# Fitting a helical minibinder to an RNA methyltransferase

This site on an RNA methyltransferase from Streptophytina poses a mixed chemical problem. A small nonpolar patch lies among charged side chains and loops with exposed backbone, so a binder has to cover the patch while finding partners for the polar groups it shields from water. All structures and binding effects described here are computed, and none has been measured.

Target sequence: MPIRVLTVGKKRSQGTQLLVEEYKEKLSYYCGVEDTLIKSNPKLTSDVKVQIEAEDTAMMQQLKAEDFVVVLDENGKDVISEQIADLIGDAGNTGSSRLTFCIGGPYGLGVQVRERADATIRLSSLVLNHQVALIVLMEQLYRAWTIIKGQKYHH

Starting minibinder, 73 residues: SRERFLEALRELFRLVDAFYKEALKRAKGKLPEIVRARQAFIEMHKAIKKARKTGDFEEARRQIEAIGREALQ

This is the structural model for those sequences.
């Protein structure tokens, strides 16, 4: 099952992008991986609610019914690598053809994306900005795949 | 069987994805039409989630078709 990561944000730093590409290469051994940057604050507004709604609209346009949608939210279920591995396996049991993770911008995900979500998780009790959250997610996806394939993650 | 169950879900996903693609295309970037398409998409997905729990795929299809007709009026 291919994996896609949707992140709301601004243009990534060169260092962040290089690290993302390294994880995509590592993950490519296990599955197709695609990451998509959704423009933060596309209306260039100071109104937080208008910004959230515009980002929500843009993200909703990227989603399909065949997606198993997982949102990252600070109020989501705390998970460990084994539970992410279970989530990857369980997505196939829904008839879904793509596993899609959603990372919100500075003000979080909008209501439409949250209502569409099939699962809601939290990767850390610490507050992470969206670029750090993306890297943490990609590391956890790699660990989850090594668990699925019976390979041990070595420190 | 499990294979028939998964194929029934996939057929419903294909139906909803076809609707969503067409509805967004017809909207031509007009916000009210996009909002209607998104709302219909979410309600159709809820109908599929219910069918996954109940096994009643015929009801889900009827609900999806009714939601689609309403959204494209």
């Amino acid at each position: 099952m291919p994996i896609r990561v949707l992140t709301v944000g601004k243009k990534r730093s060169q260092g962040t992008q290089l690290l993302v590409e390294e994880y995509k290469e590592k993950l490519s051994y296990y599955c197709g991986v695609e990451d998509t940057l959704i423009k933060s604050n596309p209306k260039l507004t100071s109104d937080v609610k208008v910004q959230i709604e515009a980002e929500d609209t843009a993200m909703m346009q990227q989603l399909k019914a065949e997606d198993f949608v997982v949102v990252l939210d600070e109020n989501g279920k705390d998970v460990i690598s084994e539970q992410i591995a279970d989530l990857i396996g369980d997505a196939g049991n829904t008839g879904s053809s793509r596993l899609t993770f959603c990372i919100g911008g500075p003000y979080g995900l909008g209501v439409q994306v949250r209502e569409r979500a099939d699962a809601t998780i939290r990767l850390s009790s610490l507050v992470l900005n969206h670029q750090v959250a993306l890297i943490v997610l990609m590391e956890q996806l790699y660990r989850a795949w090594t668990i699925i394939k019976g390979q041990k993650y070595h420190h | 069987s499990r294979e028939r169950f998964l194929e029934a879900l996939r057929e419903l996903f294909r139906l909803v994805d076809a609707f969503y693609k067409e509805a967004l295309k017809r909207a031509k970037g007009k916000l009210p039409e996009i909002v209607r398409a998104r709302q219909a998409f979410i309600e159709m997905h809820k109908a599929i989630k219910k069918a996954r729990k109940t096994g009643d795929f015929e009801e889900a299809r009827r609900q999806i078709e009714a939601i689609g007709r309403e959204a494209l009026q």

Binder helix 1 runs along the target loops around A65 and G95, while helix 2 faces target T57, M60 and R116. Each mutant makes two mutations in the binder and is compared with the running best, initially the starting design.

## The central patch and neighboring loops

With F to Y at position 41 and H to Y at position 45, predicted affinity falls. On helix 2, F41 rests against target M60, K64, A65 and R116, while H45 hydrogen-bonds to target R116 and D118. The larger side chains may crowd this region, but the mutant has no reliable pose to confirm that.

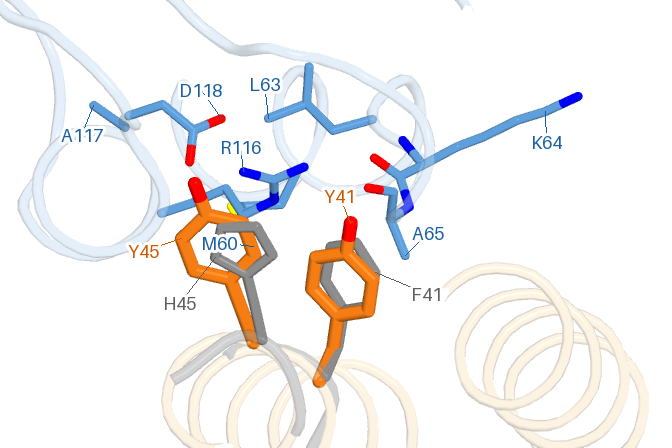
F to Y at position 41 and H to Y at position 45, overlaid on the earlier pose near target M60, A65 and R116, with old side chains gray, new ones orange and target residues blue. Only one of the repeated predictions is pictured each time, with dashes for its possible hydrogen bonds; a bond that most other predictions lack is treated as absent in the text.

Changing F to Y at position 13 and I to K at position 42 is expected to hurt. Binder F13 covers target A65, E66 and G95, and binder I42 meets target M60 and Q112. The mutant's placement is uncertain, though both mutations add polar groups that could be costly to bury.

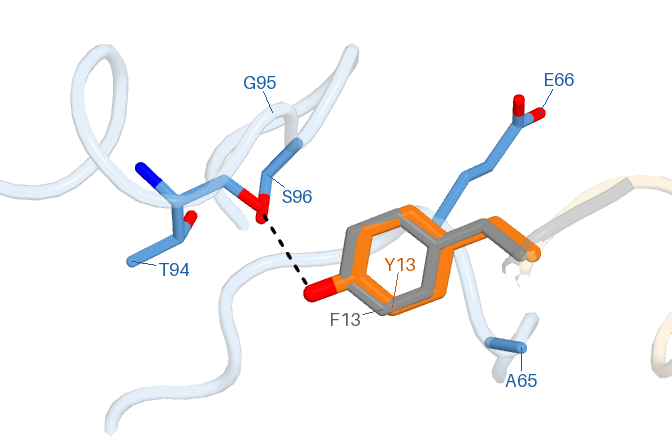
F to Y at position 13, beside target A65, E66 and G95.

R to Q at position 10 with R to H at position 38 is predicted to be harmful. Binder R10 lies against target G95, while binder R38 hydrogen-bonds to target T57 and touches target M60. The shorter replacements may not reproduce these contacts, although their positions are unresolved.

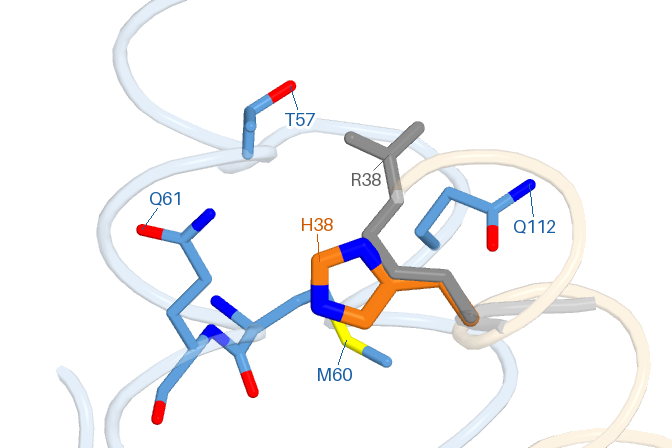
R to H at position 38, overlaid on the earlier pose near target T57 and M60.

Predicted affinity also falls with I to A at position 42 and R to D at position 52. Alanine gives up most of the side chain that meets target M60 and Q112, and aspartate puts a short acid where arginine leans on target T94. No dependable pose emerges, so lost packing is only a possible cause.

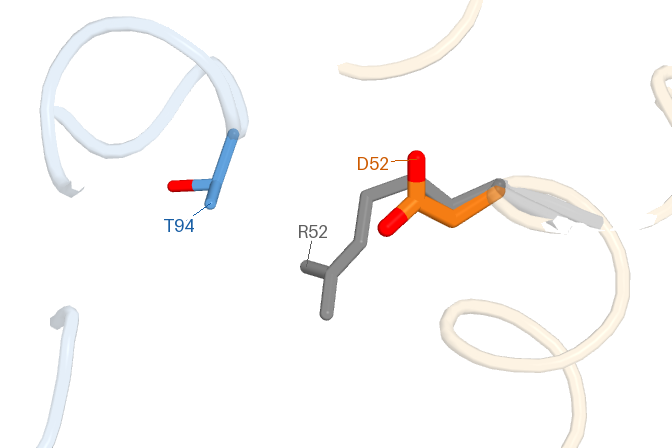
R to D at position 52, overlaid on the earlier pose near target T94.

F to R at position 13 plus Y to F at position 20 is expected to hurt. Helix 1 loses both the ring over target A65 and the hydroxyl that bonds to the backbone of target M60. Either could matter, and the new contacts cannot be assigned.

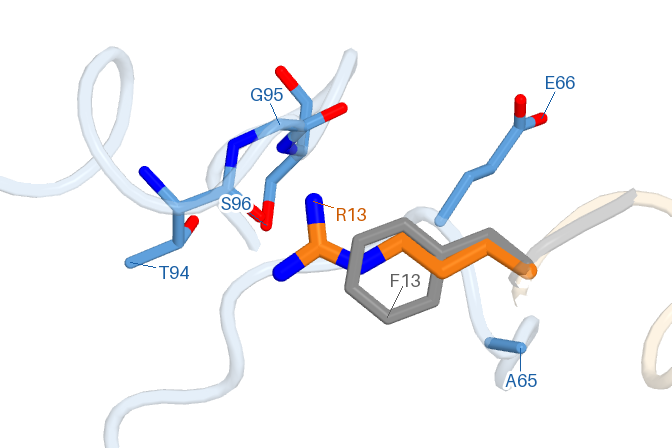
F to R at position 13, overlaid on the earlier pose near target A65, E66 and G95.

The mutant with R to G at position 2 and L to M at position 9 has lower predicted affinity. Binder R2 hydrogen-bonds to target N93, whereas binder L9 only grazes target T94. Glycine cannot make that side-chain bond and may fray the helix, though there is no trustworthy structure to check.

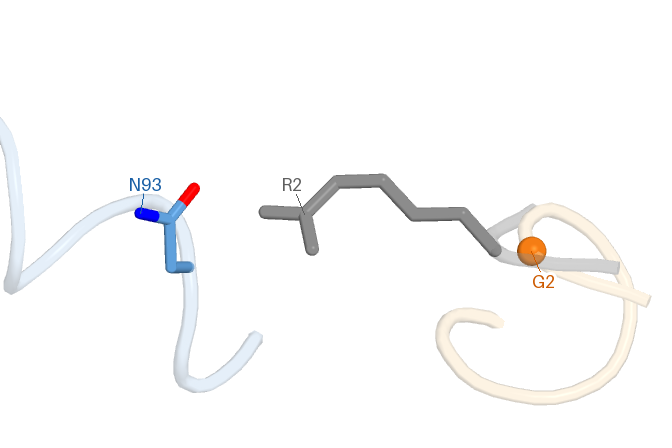
R to G at position 2, overlaid on the earlier pose near target N93.

V to F at position 16 with D to H at position 17 is predicted to be harmful. Binder V16 sits against target A65, and binder D17 bonds to the backbone of target A65 and E66, despite the latter's like charge. The mutant's pose is unsettled, but rings may be too bulky for such a close approach.

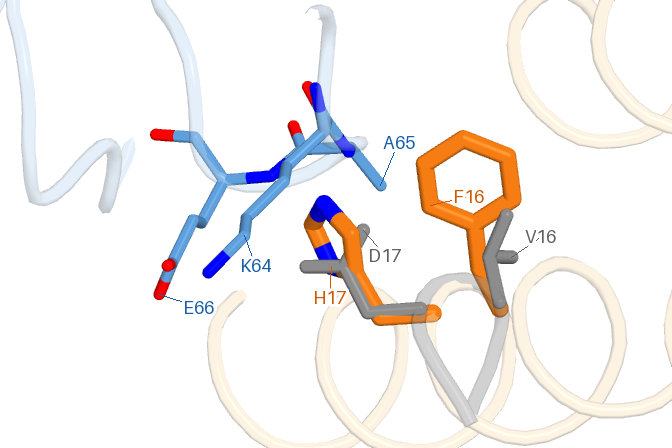
V to F at position 16 and D to H at position 17, overlaid on the earlier pose near target K64, A65 and E66.

Pairing R to K at position 2 with Y to F at position 20 lowers predicted affinity. Lysine keeps the charge but may miss target N93, and phenylalanine cannot hydrogen-bond to the backbone of target M60. The resulting arrangement is unclear, yet the chemistry shows how a conservative swap can remove the very group making a contact.

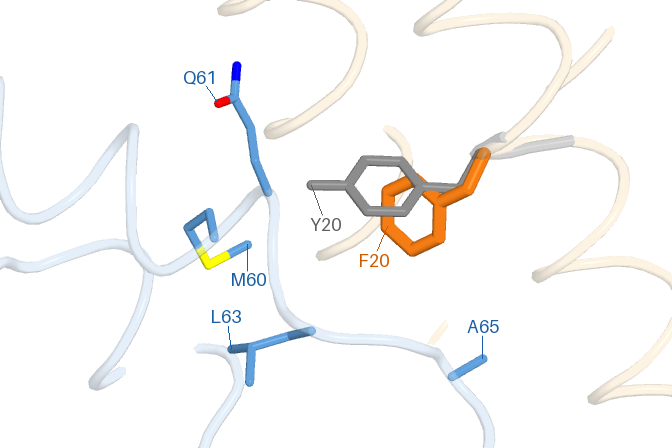
Y to F at position 20, overlaid on the earlier pose near target M60 and Q61.

## The face of helix 2

I to V at position 34 with R to K at position 38 is expected to hurt. Binder I34 only brushes target T57 and Q61, and valine has less reach. Lysine may also fail to replace arginine's bond to target T57, though the mutant cannot be placed with confidence.

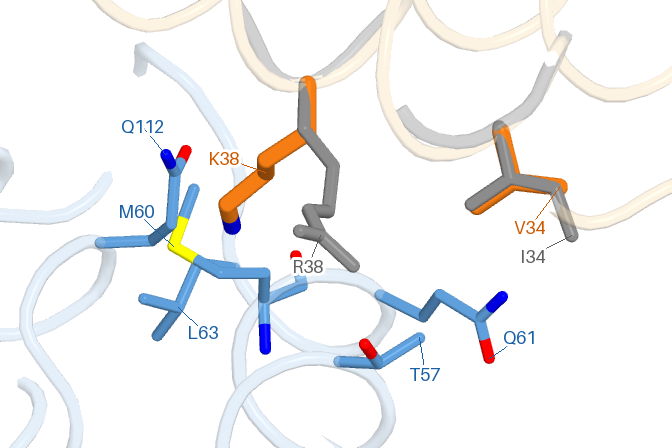
I to V at position 34 and R to K at position 38, overlaid on the earlier pose near target T57, M60 and Q61.

With V to K at position 35 and I to V at position 42, predicted affinity rises. Binder V35 has no steady partner, whereas K35 just reaches target E53. Position 42 shifts its packing from target M60 and Q112 to target E115. Charge attraction, an easier fit for valine, or both may contribute, and this mutant becomes the running best.

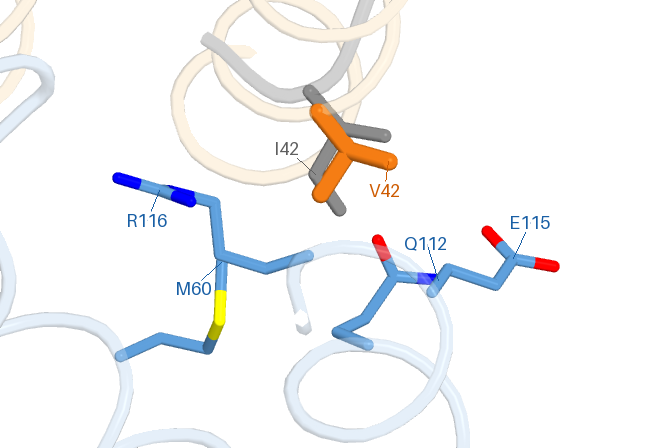
I to V at position 42, among target M60, Q112 and E115.

R to S at position 38 with H to Y at position 45 is expected to help greatly. Binder S38 gives up arginine's bond to target T57 and contact with target Q112, but still touches target M60. Binder Y45 keeps the hydrogen bonds to target R116 and D118 and adds packing against target A65 and D118. Elsewhere, binder Y20 now presses on target M60, and binder L31 and I34 on target T57.

A plausible reading is that serine lets the helices settle closer while tyrosine fills more space. The same tyrosine appears in the unfavorable first mutant, so context matters and neither mutation earns sole credit. Both are carried into the running best.

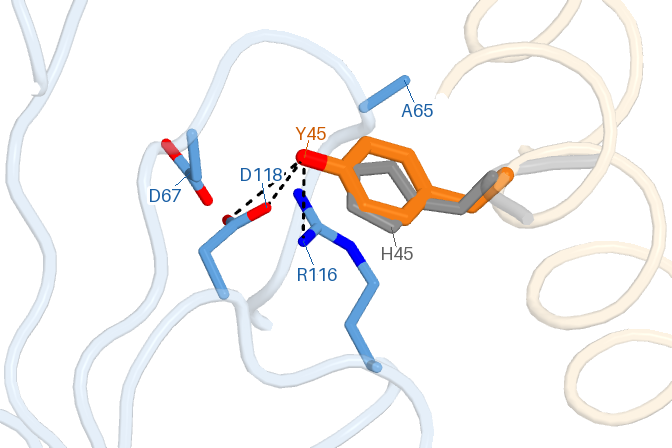
H to Y at position 45, beside target A65, R116 and D118.

Predicted affinity falls steeply with F to V at position 41 and V to A at position 42. Binder F41 spans target M60, L63, K64, A65 and R116, and binder V42 meets target E115. Shrinking both probably hollows out the interface, although no reliable pose is available.

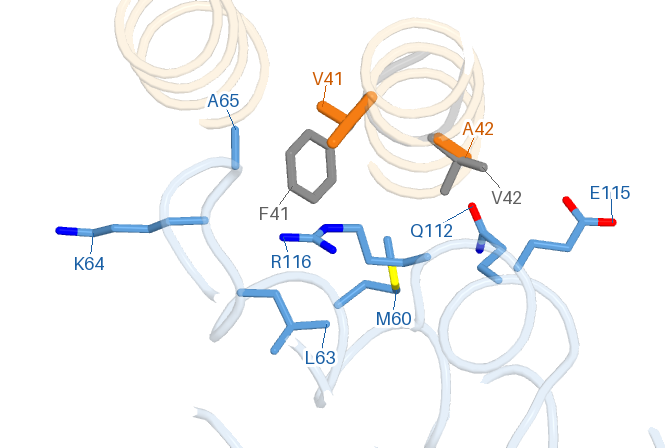
F to V at position 41 and V to A at position 42, overlaid on the earlier pose near target M60, A65 and E115.

## The rim and the exposed backbone

L to H at position 6 with R to D at position 52 is predicted to be very harmful. Binder L6 skims target N93, T94 and G95, and binder R52 rests on target T94. The new contacts are unknown, but both mutants carrying D52 lose ground, which casts suspicion on the charge reversal.

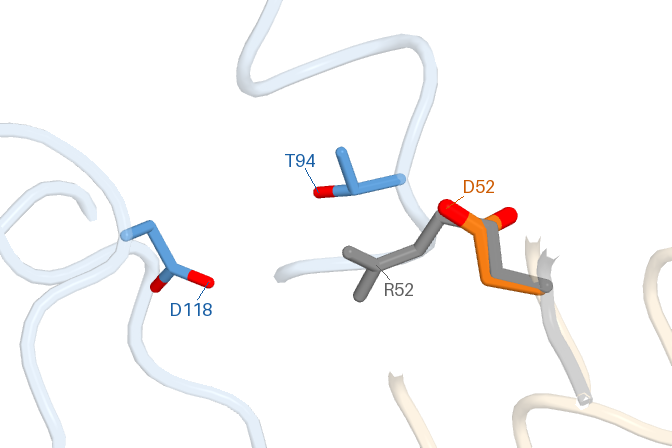
R to D at position 52, overlaid on the earlier pose near target T94 and D118.

F to K at position 13 with Y to K at position 20 is predicted to be harmless, with no clear gain. Binder K13 loses contact with target E66 but still lies along target A65 and G95, bonding to the target's A65 backbone and S96. Binder K20 bonds to the backbone of target M60 and L63 and moves its packing to target Q61, while binder L6 settles against target N93. The new bonds may offset the lost rings. The running best stays as it is.

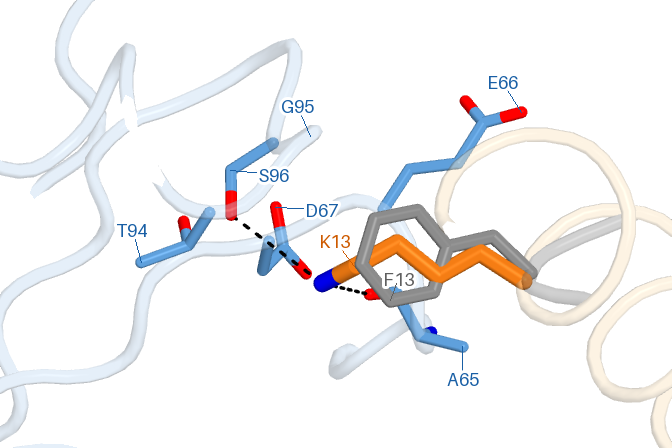
F to K at position 13, beside target A65, G95 and S96.

With L to I at position 24 and Q to I at position 39, predicted affinity falls sharply. Binder L24 contacts target Q61, and the backbone of binder Q39 bonds to target Q112. The mutant docks differently, with I24 on target E139 and Y153 and I39 on target V132. These contacts do not explain why the pose changes.

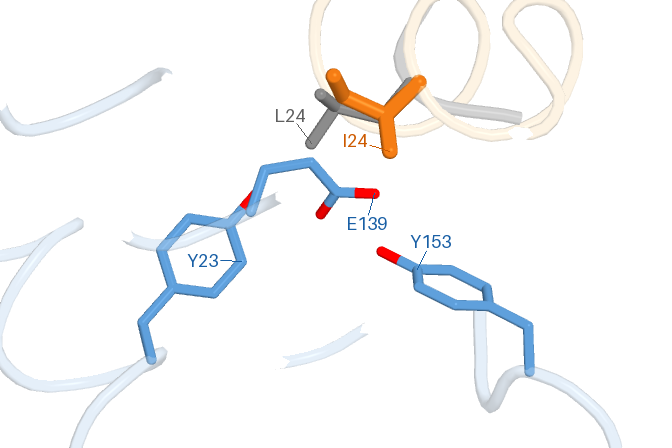
L to I at position 24, with the old binder overlaid on the new pose near target Y23, E139 and Y153.

I to E at position 34 with V to I at position 42 is expected to hurt badly. Binder I34 now packs against target T57 and Q61, where a charge may be costly to bury, and isoleucine restores bulk beside target E115. Without a dependable pose, both explanations remain tentative.

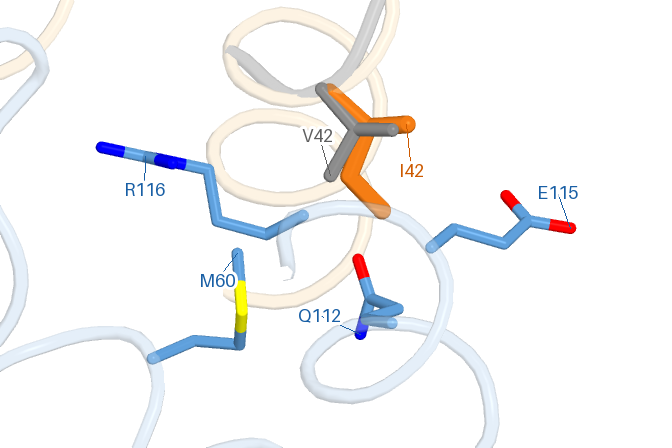
V to I at position 42, overlaid on the earlier pose near target M60, Q112 and E115.

L to I at position 31 with F to Y at position 41 brings a large fall in predicted affinity. Binder I31 keeps only a glancing version of leucine's contact with target T57 and grazes target K43. Binder Y41 adds hydrogen bonds to target R116 and the backbone of target L63, K64 and A65, but loses packing on target L63 and K64. Meanwhile, binder R10 leaves target G95 and binder D17 loses its bond to the backbone of target E66. New hydrogen bonds apparently need not repay a disturbed fit.

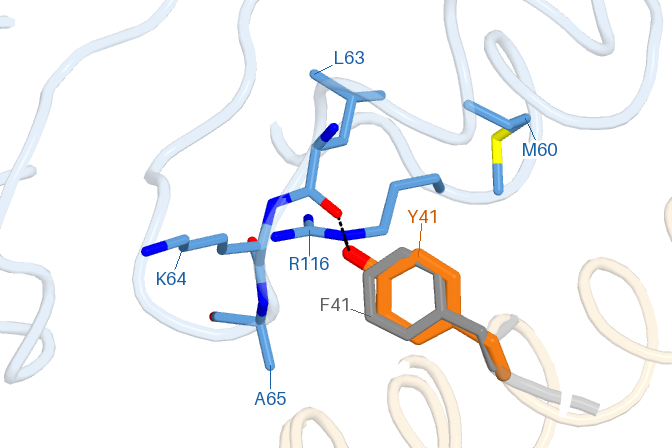
F to Y at position 41, among target L63, K64, A65 and R116.

F to K at position 13 with Q to T at position 39 leaves predicted affinity about the same. Replacing the ring over target A65 and G95, binder K13 bonds to target S96 and the backbone of target A65 and T94. Binder T39 keeps its backbone bond to target Q112 and adds a side-chain bond, and binder L6 again meets target N93. This looks like another even trade, and neither mutation is kept.

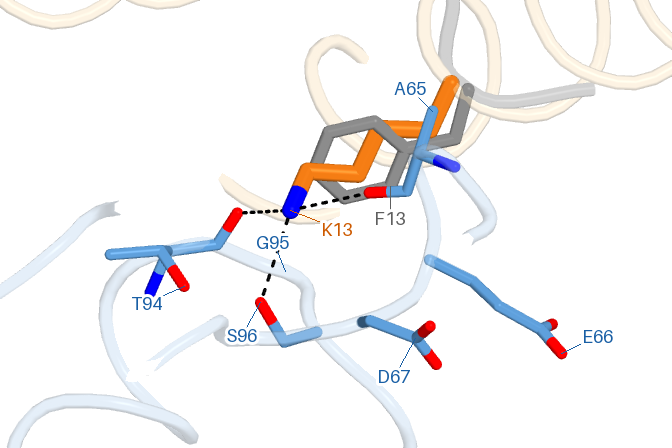
F to K at position 13, beside target A65, T94 and S96.

## The whole interface

The overall best carries V to K at position 35, R to S at position 38, I to V at position 42 and H to Y at position 45. Its predicted affinity is far above that of the starting design, and its interface is modelled with confidence.

Final sequence: SRERFLEALRELFRLVDAFYKEALKRAKGKLPEIKRASQAFVEMYKAIKKARKTGDFEEARRQIEAIGREALQ

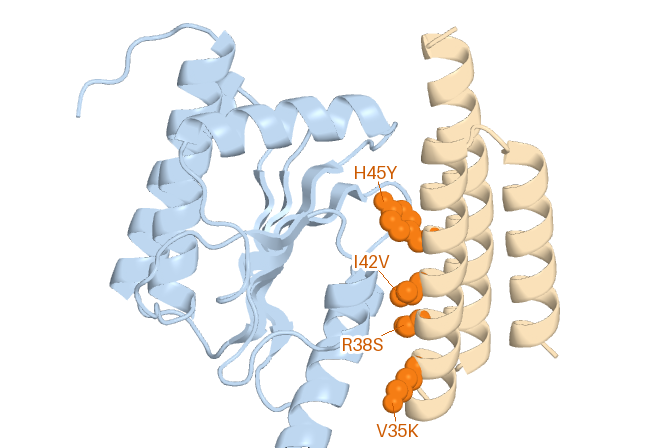
The final complex, with the target pale blue, the binder pale orange and side chains that differ from the start as orange spheres.

The predictions favor an aromatic center on helix 2, with F41 over target M60 and A65 and Y45 bonding to target R116 and D118. Around it, they favor compact side chains at binder positions 38 and 42, and nonpolar ones at 24, 31 and 34 against target T57 and Q61. Positive charges suit the acidic rim, where the final model shows salt bridges from binder K35 and K46 to target E53 and E115, respectively.

On helix 1, the predictions favor a small V16 and side chains at 17 and 20 that can hydrogen-bond to the target backbone. Position 13 accepts phenylalanine or lysine, and arginines at binder positions 2, 10 and 52 line target N93 through G95. Because the mutations come in pairs, individual blame is uncertain, but the predictions argue against shrinking or hydroxylating F41, placing acids at 34 or 52, crowding 16 and 17, or removing the hydrogen-bond donor at 20.